# Shaping a nanobody against a DsrE family protein

The target, a DsrE family protein from Lactobacillaceae: METKILLHVDQLDRIGEMTSNLTNLLNYRANHPDDHLAVIVVLNGDAIMATLTPSFREQVATFLQAPDVAFHACHNSLNSHGINPNQLQSGVEVVEAGVVDLAIQQDRGFRYIKP

The starting binder, a nanobody: QVQLVESGGGLVQPGGSLRLSCAASGSIYGLYRMGWYRQAPGKQRELVAHITSNGNTNYADSVKGRFTISRDNAKNTVYLQMNSLKPEDTAVYYCNEILFAGSNFNGQDARFADSWGQGTQVTVSS

The predicted pose of the binder on its target:
Amino acid sequence: METKILLHVDQLDRIGEMTSNLTNLLNYRANHPDDHLAVIVVLNGDAIMATLTPSFREQVATFLQAPDVAFHACHNSLNSHGINPNQLQSGVEVVEAGVVDLAIQQDRGFRYIKP
Amino acid sequence: QVQLVESGGGLVQPGGSLRLSCAASGSIYGLYRMGWYRQAPGKQRELVAHITSNGNTNYADSVKGRFTISRDNAKNTVYLQMNSLKPEDTAVYYCNEILFAGSNFNGQDARFADSWGQGTQVTVSS
């Protein structure tokens, strides 16, 4: 079975739940090796401020060791918070508008979940 | 709804050069990670180069030092400069988005591609 998950995080206080959901999904995949998993995390709104924190950066580096996890940061949200895209850690991809990215990924079959 | 059109292939002698272009039309973000793949007859499609949204590049060992990937986000275009071409570079070349940062250049990222263009044929022959 192929499972496509789209995690939308737009609030800083939901980063912990995002982390919990990702950990649970990767544990599920490890326990079901015949299943294919793909997870895209989209960060916009105030959650974008987490991208510069040391703990977030360390956790993302760990999650990105998985070949089926991607992180997308909304460019408009970065601009609103004065964050230059080149400040983002390697592996976090910038998308022009987070809400448009969410629509496109749902058209690709990613199931929307807001932690 | 993004269409990708590859161009710039052709017949070239060993040691020659070609520059491939990948033009995106429709709604594209221009900041996604993009890659060039190739597929020789009877072989699996393989990722040979990719470029991140920030412009960082990576290459398969077989093309490192000879191929250069670049992008022009204002034109929604990705390029592959191929120098010192060898007969083993003969293939159809495709560009596509890379959703995941796999490190092994074995084409796993292609599983999640929405669609493929027609590609552009590169033939290296004397």
């Amino acid at each position: 079975m192929e499972t496509k998950i789209l995690l939308h995080v737009d609030q800083l206080d939901r980063i912990g739940e995002m982390t919990s959901n990702l950990t649970n999904l990767l544990n599920y995949r490890a326990n079901h090796p015949d299943d294919h998993l793909a997870v895209i995390v989209v960060l916009n709104g105030d959650a974008i401020m987490a991208t510069l924190t040391p703990s977030f950066r360390e956790q993302v580096a760990t999650f990105l060791q998985a070949p089926d996890v991607a992180f997308h940061a909304c460019h408009n949200s970065l601009n609103s918070h004065g964050i230059n895209p080149n400040q983002l850690q390697s592996g976090v991809e910038v998308v022009e508008a987070g809400v448009v990215d969410l629509a496109i990924q749902q058209d690709r079959g990613f199931r929307y979940i807001k932690p | 709804q993004v269409q990708l059109v590859e161009s710039g292939g052709g017949l070239v002698q060993p040691g020659g050069s070609l520059r491939l272009s990948c033009a995106a039309s429709g709604s594209i973000y221009g900041l996604y990670r993009m890659g060039w793949y190739r597929q020789a007859p009877g072989k699996q499609r393989e990722l040979v180069a990719h470029i991140t949204s920030n412009g960082n590049t990576n290459y398969a060992d077989s093309v490192k030092g000879r191929f250069t990937i670049s992008r022009d986000n204002a034109k929604n275009t990705v390029y592959l400069q191929m120098n010192s071409l060898k007969p083993e570079d003969t293939a159809v070349y495709y560009c596509n988005e890379i959703l995941f940062a796999g490190s092994n250049f074995n084409g796993q990222d292609a599983r999640f591609a929405d669609s493929w263009g027609q590609g552009t044929q590169v033939t290296v022959s004397s």

The site combines target strands, carrying Ala38, Ile40, Ala70 and Glu93 to Val95, with a helix bearing Asp101, Ile104, Gln105 and Arg108. The binder's CDR1 and CDR2 loops start out around target Glu93, while CDR3 reaches target Ala38 and Arg108. Numbering runs sequentially along each chain, and every swap is in the binder. All structures and outcomes here are computed predictions, and measured binding could differ.

## The CDR3 base and the CDR1 contacts

The first candidate has methionine in place of Asp114, a CDR3 residue that grazes target Arg108. Could this give the binder a tighter hold?

No, the predicted hold stays similar, and the starting design stands. Met114 finds no lasting partner. The binder shifts, its Arg111 gaining a hydrogen bond to the backbone of target Leu37 as its Arg33 stops packing against target Glu93. The aspartate probably contributes little.

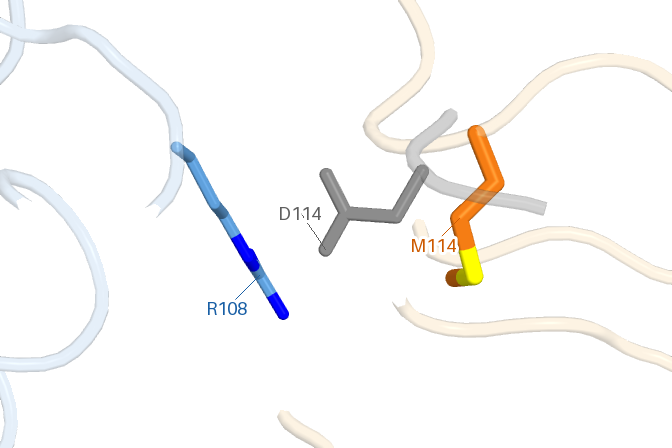
Methionine in place of Asp114 near target Arg108, with the old side chain gray, the new one orange and the target blue. Each close-up shows one of several predicted models, with close polar atoms joined by dashes; a bond that most other predictions lack is treated as absent in the text.

Arg33 in CDR1 meets target Glu93 through a salt bridge, a backbone hydrogen bond and packing. Which binds more tightly, a candidate with asparagine in place of Arg33 or the starting design?

The starting design does, by prediction. The candidate cannot be placed reliably on the target. Asparagine is short and neutral, so loss of the charge pair is a likely cause.

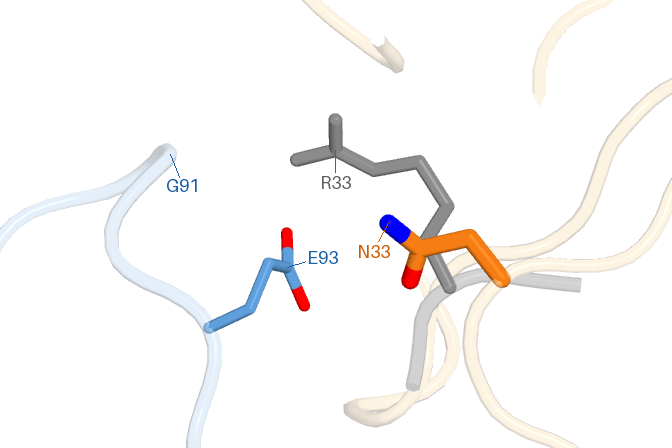
Asparagine in place of Arg33, with target Gly91 and Glu93.

Now put phenylalanine in place of both Leu31 and Tyr32 in CDR1. The leucine skims target Glu93 to Glu96, while the tyrosine rests on target His72 and Val95 and hydrogen-bonds to Asp101. Keep or toss?

Toss; predicted binding worsens. No dependable pose emerges. Phenylalanine lacks tyrosine's hydrogen-bonding hydroxyl, but extra bulk at position 31 could also be responsible.

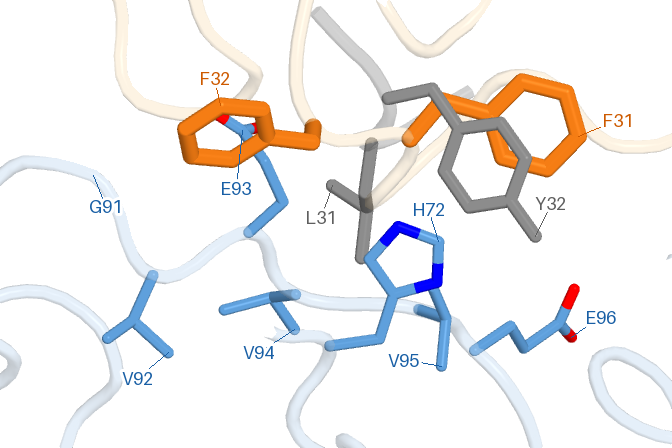
Phenylalanine in place of Leu31 and Tyr32, overlaid on the earlier pose beside target His72 and Gly91 to Glu96.

## Across the aromatic contacts

One candidate puts asparagine in place of Tyr32 and Phe112, and isoleucine in place of Ser53 and Phe100. Tyr32 bonds to target Asp101, and Ser53 in CDR2 to target Glu93 and Val94. In CDR3, Phe100 covers target Ala38, Ile40 and Pro67 to Ala70, while Phe112 lies on target Lys4 and Ala38. How do these swaps alter the interaction?

The modelled interaction is diminished, and the swaps are dropped. The binder's placement becomes uncertain. Removing three aromatic rings plausibly costs packing, though no single swap can be blamed.

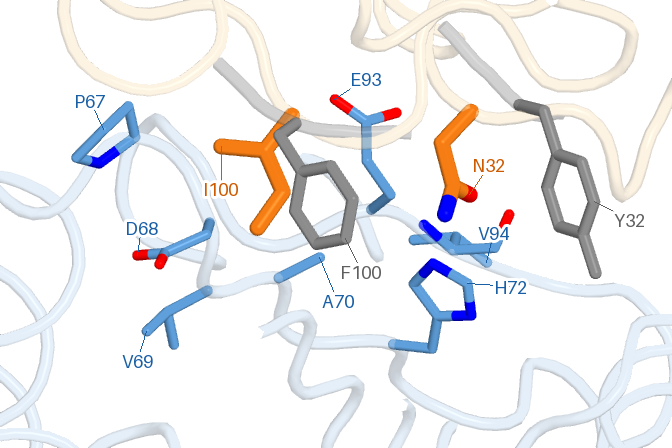
Isoleucine in place of Phe100 and asparagine in place of Tyr32, overlaid on the earlier pose near target Pro67 to Ala70, His72 and Glu93.

Take asparagine in place of Tyr29, histidine in place of Tyr32, proline in place of Leu99 and leucine in place of Phe112. Tyr29 lies against target Glu96, Leu99 brushes target Ala70 and Arg108, and the other two sit as just described. Could this set tighten the hold?

No, a looser hold is predicted, so the starting design stays. Without a trustworthy pose, the cause is open: the smaller side chains may pack less well, or proline may distort CDR3.

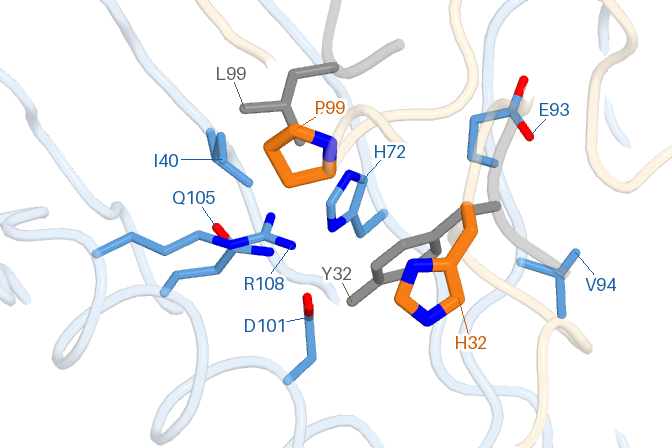
Histidine in place of Tyr32 and proline in place of Leu99, overlaid on the earlier pose near target Ile40, His72, Asp101 and Arg108.

## The middle of CDR3 and the CDR2 edge

Within CDR3, try proline in place of Ala101, serine in place of Gly102, and aspartate in place of Asn104 and Ala110. None of the original residues touches the target consistently. Which binds more tightly, this candidate or the starting design?

The candidate is predicted to, and all four swaps carry forward. Pro101 settles against target Ala70, and Ser102 hydrogen-bonds to the backbone of target Asp68. That aspartate also gains a salt bridge with binder Arg111 and packing from binder Phe112. The new aspartates have no steady partners. A better seated loop may explain the gain, but the credit belongs to the group.

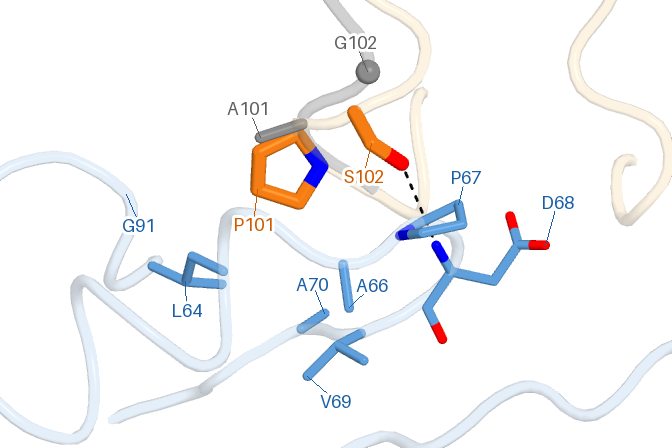
Proline in place of Ala101 and serine in place of Gly102, with target Leu64 and Ala66 to Ala70.

Next come glutamine in place of Asn54 in CDR2 and proline in place of Asp109 in CDR3. Asn54 only just reaches target Pro85, Asn86 and Val94, and Asp109 has no stable contact. Keep or toss?

Keep both; computed binding improves. Gln54 packs against target Val94, probably helped by its extra methylene. Pro109 does not engage the target but could stiffen the loop, so either swap may matter.

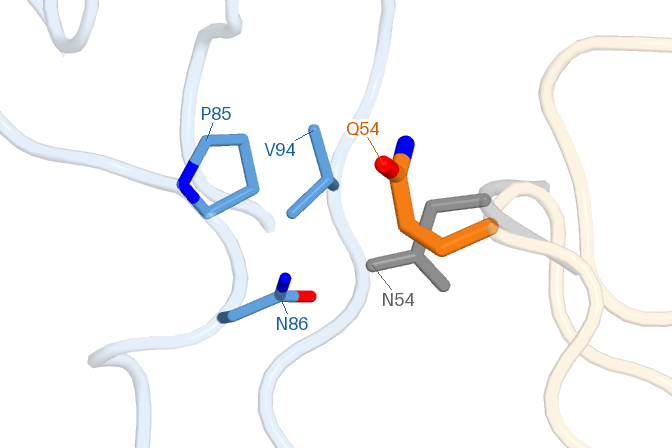
Glutamine in place of Asn54, with target Pro85, Asn86 and Val94.

Binder Ser53 hydrogen-bonds to target Glu93 and the backbone of Val94. How does threonine in place of Ser53 alter the interaction?

It leaves the predicted interaction about the same, and serine stays. Threonine, which also has a hydroxyl, keeps the Val94 bond. Its bonds to Glu93 disappear, as does the backbone bond from binder Arg33, suggesting that these add little.

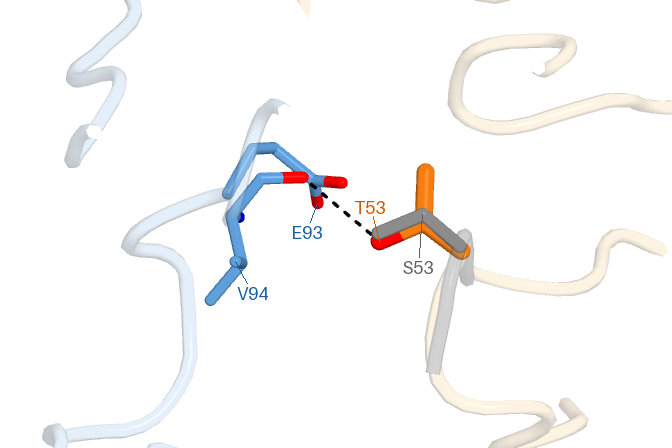
Threonine in place of Ser53, with target Glu93 and Val94.

Ser103 in CDR3 has no regular partner on the target. Could proline in place of Ser103 give a tighter hold?

Yes, the modelled hold is tighter, making this the best design so far. Pro103 merely brushes target Leu64. Binder Tyr32 gains a hydrogen bond to target Gln105, while binder Arg33 and Ser53 lose hydrogen bonds to target Glu93. Proline restricts the backbone, so the benefit may come from loop shape.

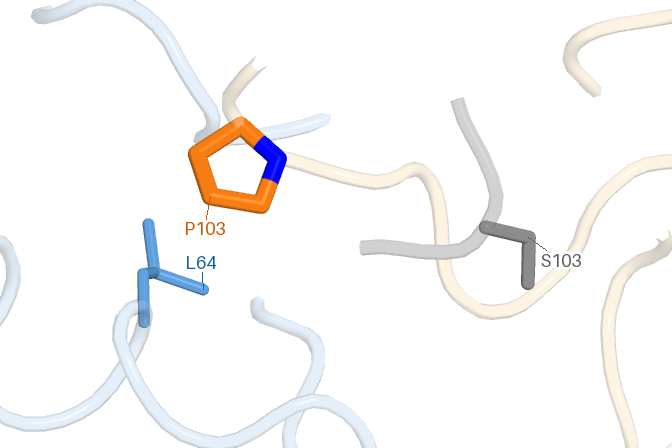
Proline in place of Ser103 near target Leu64, with the old binder overlaid on the new pose.

## The target helix and the outer stretch of CDR3

Binder Tyr32 now packs against target Val95, Asp101 and Ile104, and hydrogen-bonds to Asp101 and Gln105. Which binds more tightly, a candidate with leucine in place of Tyr32 or the best design so far?

The best design so far keeps the predicted advantage. Leu32 retains only the Val95 contact. The binder shifts, bringing its Tyr29 onto target Val100 and its Leu31 off target Glu96. Leucine probably lacks both the reach and the hydroxyl needed to engage the helix.

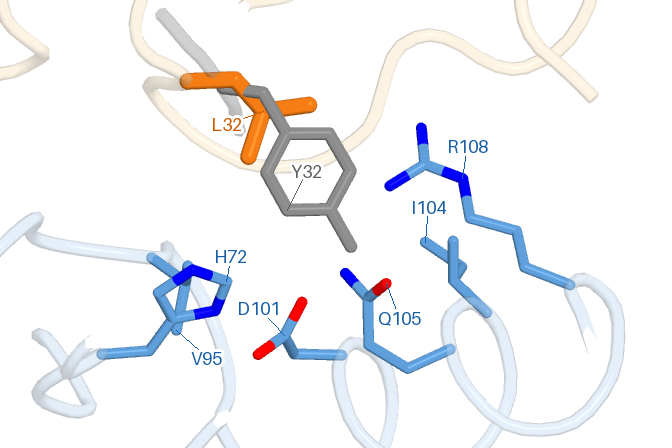
Leucine in place of Tyr32, with target Val95, Asp101, Ile104 and Gln105.

Consider valine in place of Phe105, a CDR3 residue with no persistent target contact. Keep or toss?

Toss; binding is expected to worsen. Val105 also lacks a partner, yet the pose moves. Binder Ser53 regains its bonds to target Glu93, but binder Tyr32 loses target Gln105 and binder Leu31 leaves target Glu96. Direct contacts at position 105 do not explain this; the ring may support the loop's conformation.

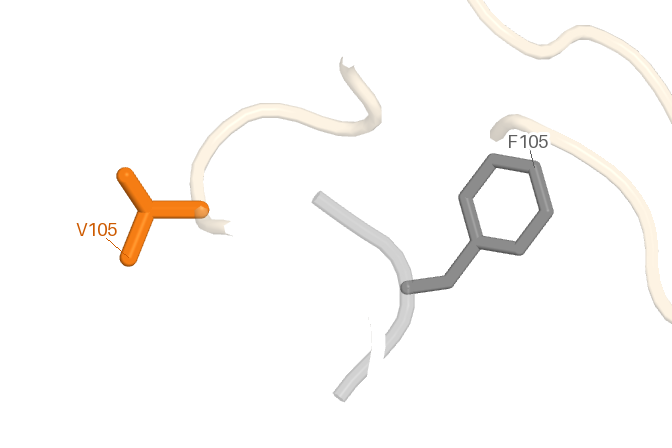
Valine in place of Phe105, with the old binder overlaid on the new pose and no target residue near enough to draw.

Another candidate has leucine in place of both Tyr32, which bonds to the target helix, and Gly107, which has no steady contact. How does the pair alter the interaction?

The computed interaction is diminished, and neither swap is kept. In a shifted pose, Leu32 lies against target His72, Glu93 and Val95, without the helix bonds, and Leu107 finds no partner. Since Leu32 alone is unfavorable, it may account for the loss.

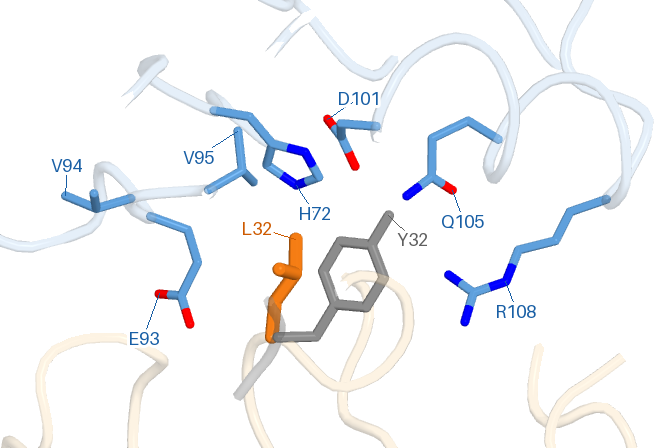
Leucine in place of Tyr32, with target His72, Glu93, Val95, Asp101 and Gln105.

## Around target Lys4, Ala38 and Asp68

Binder Phe112 now rests on target Glu2 and Ala38. Could leucine in place of Phe112 tighten the hold?

Yes, a tighter hold is predicted, and leucine carries forward. It packs against target Lys4, while binder Pro101 gains contact with target Glu93. A smaller nonpolar group may fit better along the lysine's hydrocarbon stem. The same swap appears earlier in a losing set, which shows how little a group's result says about each member.

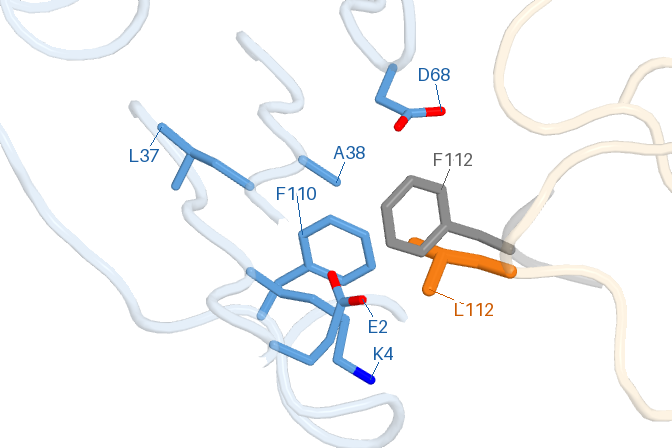
Leucine in place of Phe112, with target Glu2, Lys4, Ala38 and Asp68.

Binder Arg111 forms salt bridges with target Glu2 and Asp68 and leans on His36. Which binds more tightly, a candidate with histidine in place of Arg111 or the best design so far?

The prediction favors the best design so far. His111 packs against target Asp68 and hydrogen-bonds to it, but the salt bridges are gone. Shorter and mostly neutral, histidine seems a poor match for these acids.

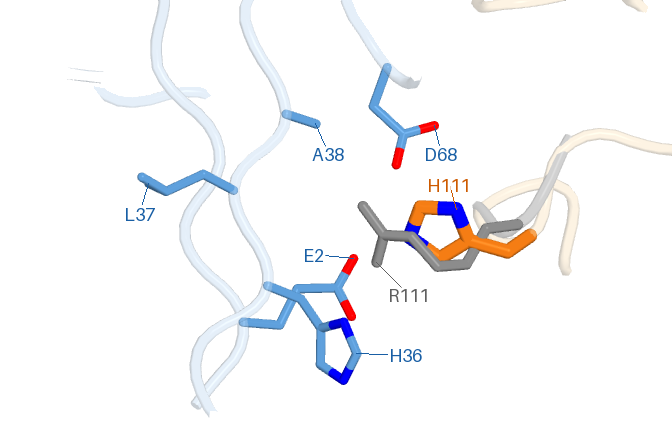
Histidine in place of Arg111, with target Glu2, His36 and Asp68.

Combine tyrosine in place of Ile28, tryptophan in place of Glu97, histidine in place of Phe100 and asparagine in place of Arg111. Ile28 touches target Ile104, Glu97 pairs with target Arg108, Phe100 covers the patch around target Ile40, and Arg111 bridges target Glu2 and Asp68. Keep or toss?

Toss; predicted binding worsens greatly. The binder adopts a different pose, with His100 against the target helix around Asp101 and Tyr28 bonded to target Glu96. Trp97 and Asn111 make no lasting contacts. Losing salt bridges and a nonpolar anchor together probably undoes the original fit, though their shares cannot be separated.

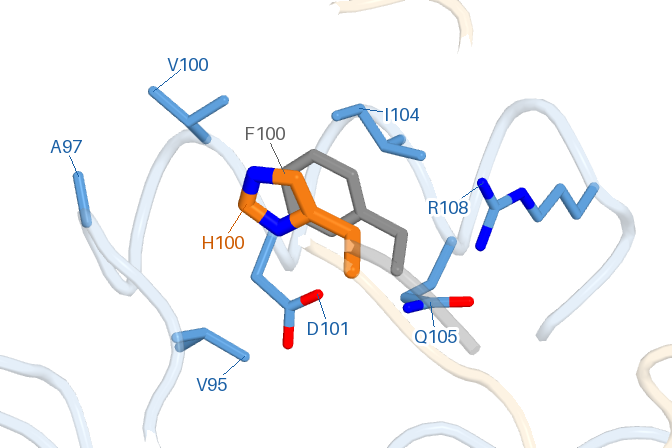
Histidine in place of Phe100, with the old binder overlaid on the new pose near target Val100, Asp101, Ile104, Gln105 and Arg108.

Binder Leu112 lies along target Lys4. How does asparagine in place of Leu112 alter the interaction?

The modelled interaction is diminished, so leucine stays. Asn112 makes no stable contact, and neighboring Arg111 no longer packs against target His36. Asparagine is close to leucine in size, which suggests that nonpolar character matters here.

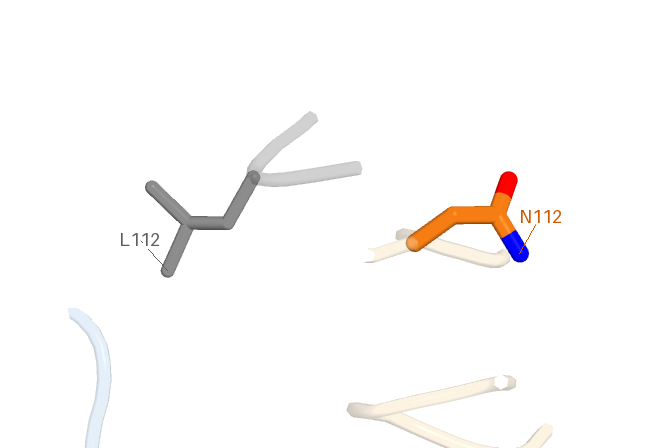
Asparagine in place of Leu112, with the old binder overlaid on the new pose and no target residue within drawing range.

Return to binder Arg111 and its contacts with target Glu2, His36 and Asp68. Could threonine in place of Arg111 give a tighter hold?

No, the predicted hold is far looser, and arginine remains. Thr111 scarcely reaches target Asp68, and binder Pro101 loses its packing on target Glu93. Threonine has neither arginine's charge nor histidine's reach, which may explain the larger penalty.

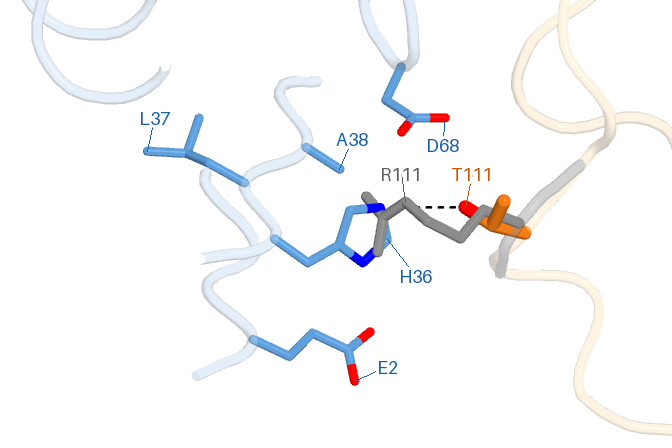
Threonine in place of Arg111, with target Glu2, His36 and Asp68.

## CDR1 beside target Glu96

Pair aspartate in place of Leu31 with phenylalanine in place of Leu112. These leucines rest on target Glu96 and Lys4, respectively. Which binds more tightly, this candidate or the best design so far?

The best design so far does, by a wide predicted margin. Asp31 packs against target Val95 and Glu96 and bonds to the latter's backbone, but brings like charges close together. Phe112 touches target Glu2, Lys4, Ala38 and Asp68. Repulsion probably compounds the cost of undoing a favorable swap, although Asp31 is never tested alone.

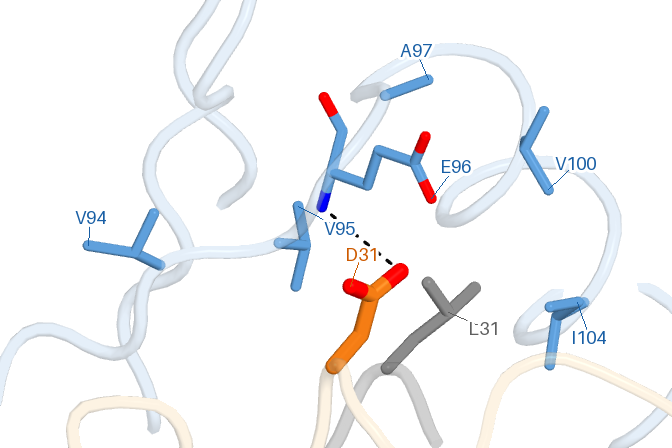
Aspartate in place of Leu31, with target Val94 to Ala97, Val100 and Ile104.

## The whole interface

The best design overall: QVQLVESGGGLVQPGGSLRLSCAASGSIYGLYRMGWYRQAPGKQRELVAHITSQGNTNYADSVKGRFTISRDNAKNTVYLQMNSLKPEDTAVYYCNEILFPSPDFNGQPDRLADSWGQGTQVTVSS

It carries Gln54, Pro101, Ser102, Pro103, Asp104, Pro109, Asp110 and Leu112. Its interface is modelled with confidence, and it is predicted to bind far better than the start.

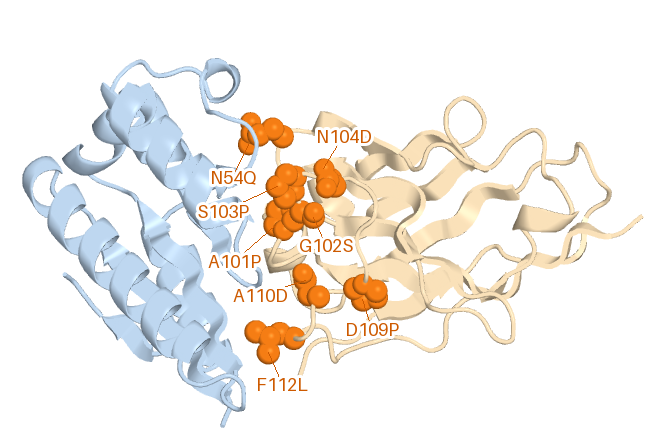
The final complex, with the target pale blue, the binder pale orange and side chains that differ from the start as orange spheres.

The predictions favor a binder that matches this target's charges and covers its nonpolar patches. Single swaps support a long, positive arginine at 111 for target Glu2 and Asp68, arginine at 33 for target Glu93, tyrosine at 32 for target Asp101 and Gln105, and a compact nonpolar leucine at 112 for target Lys4. Binder Phe100 on the patch around target Ile40, and binder Glu97 opposite target Arg108, also appear to carry the interface, though they are changed only in groups. Position 53 accepts either serine or threonine.

Residues with little direct contact matter too: the predictions favor proline at 103 and phenylalanine at 105, perhaps for the shape they give CDR3. They disfavor short neutral replacements for either arginine, leucine at 32, polar asparagine at 112 and, probably, an acid at 31 beside target Glu96.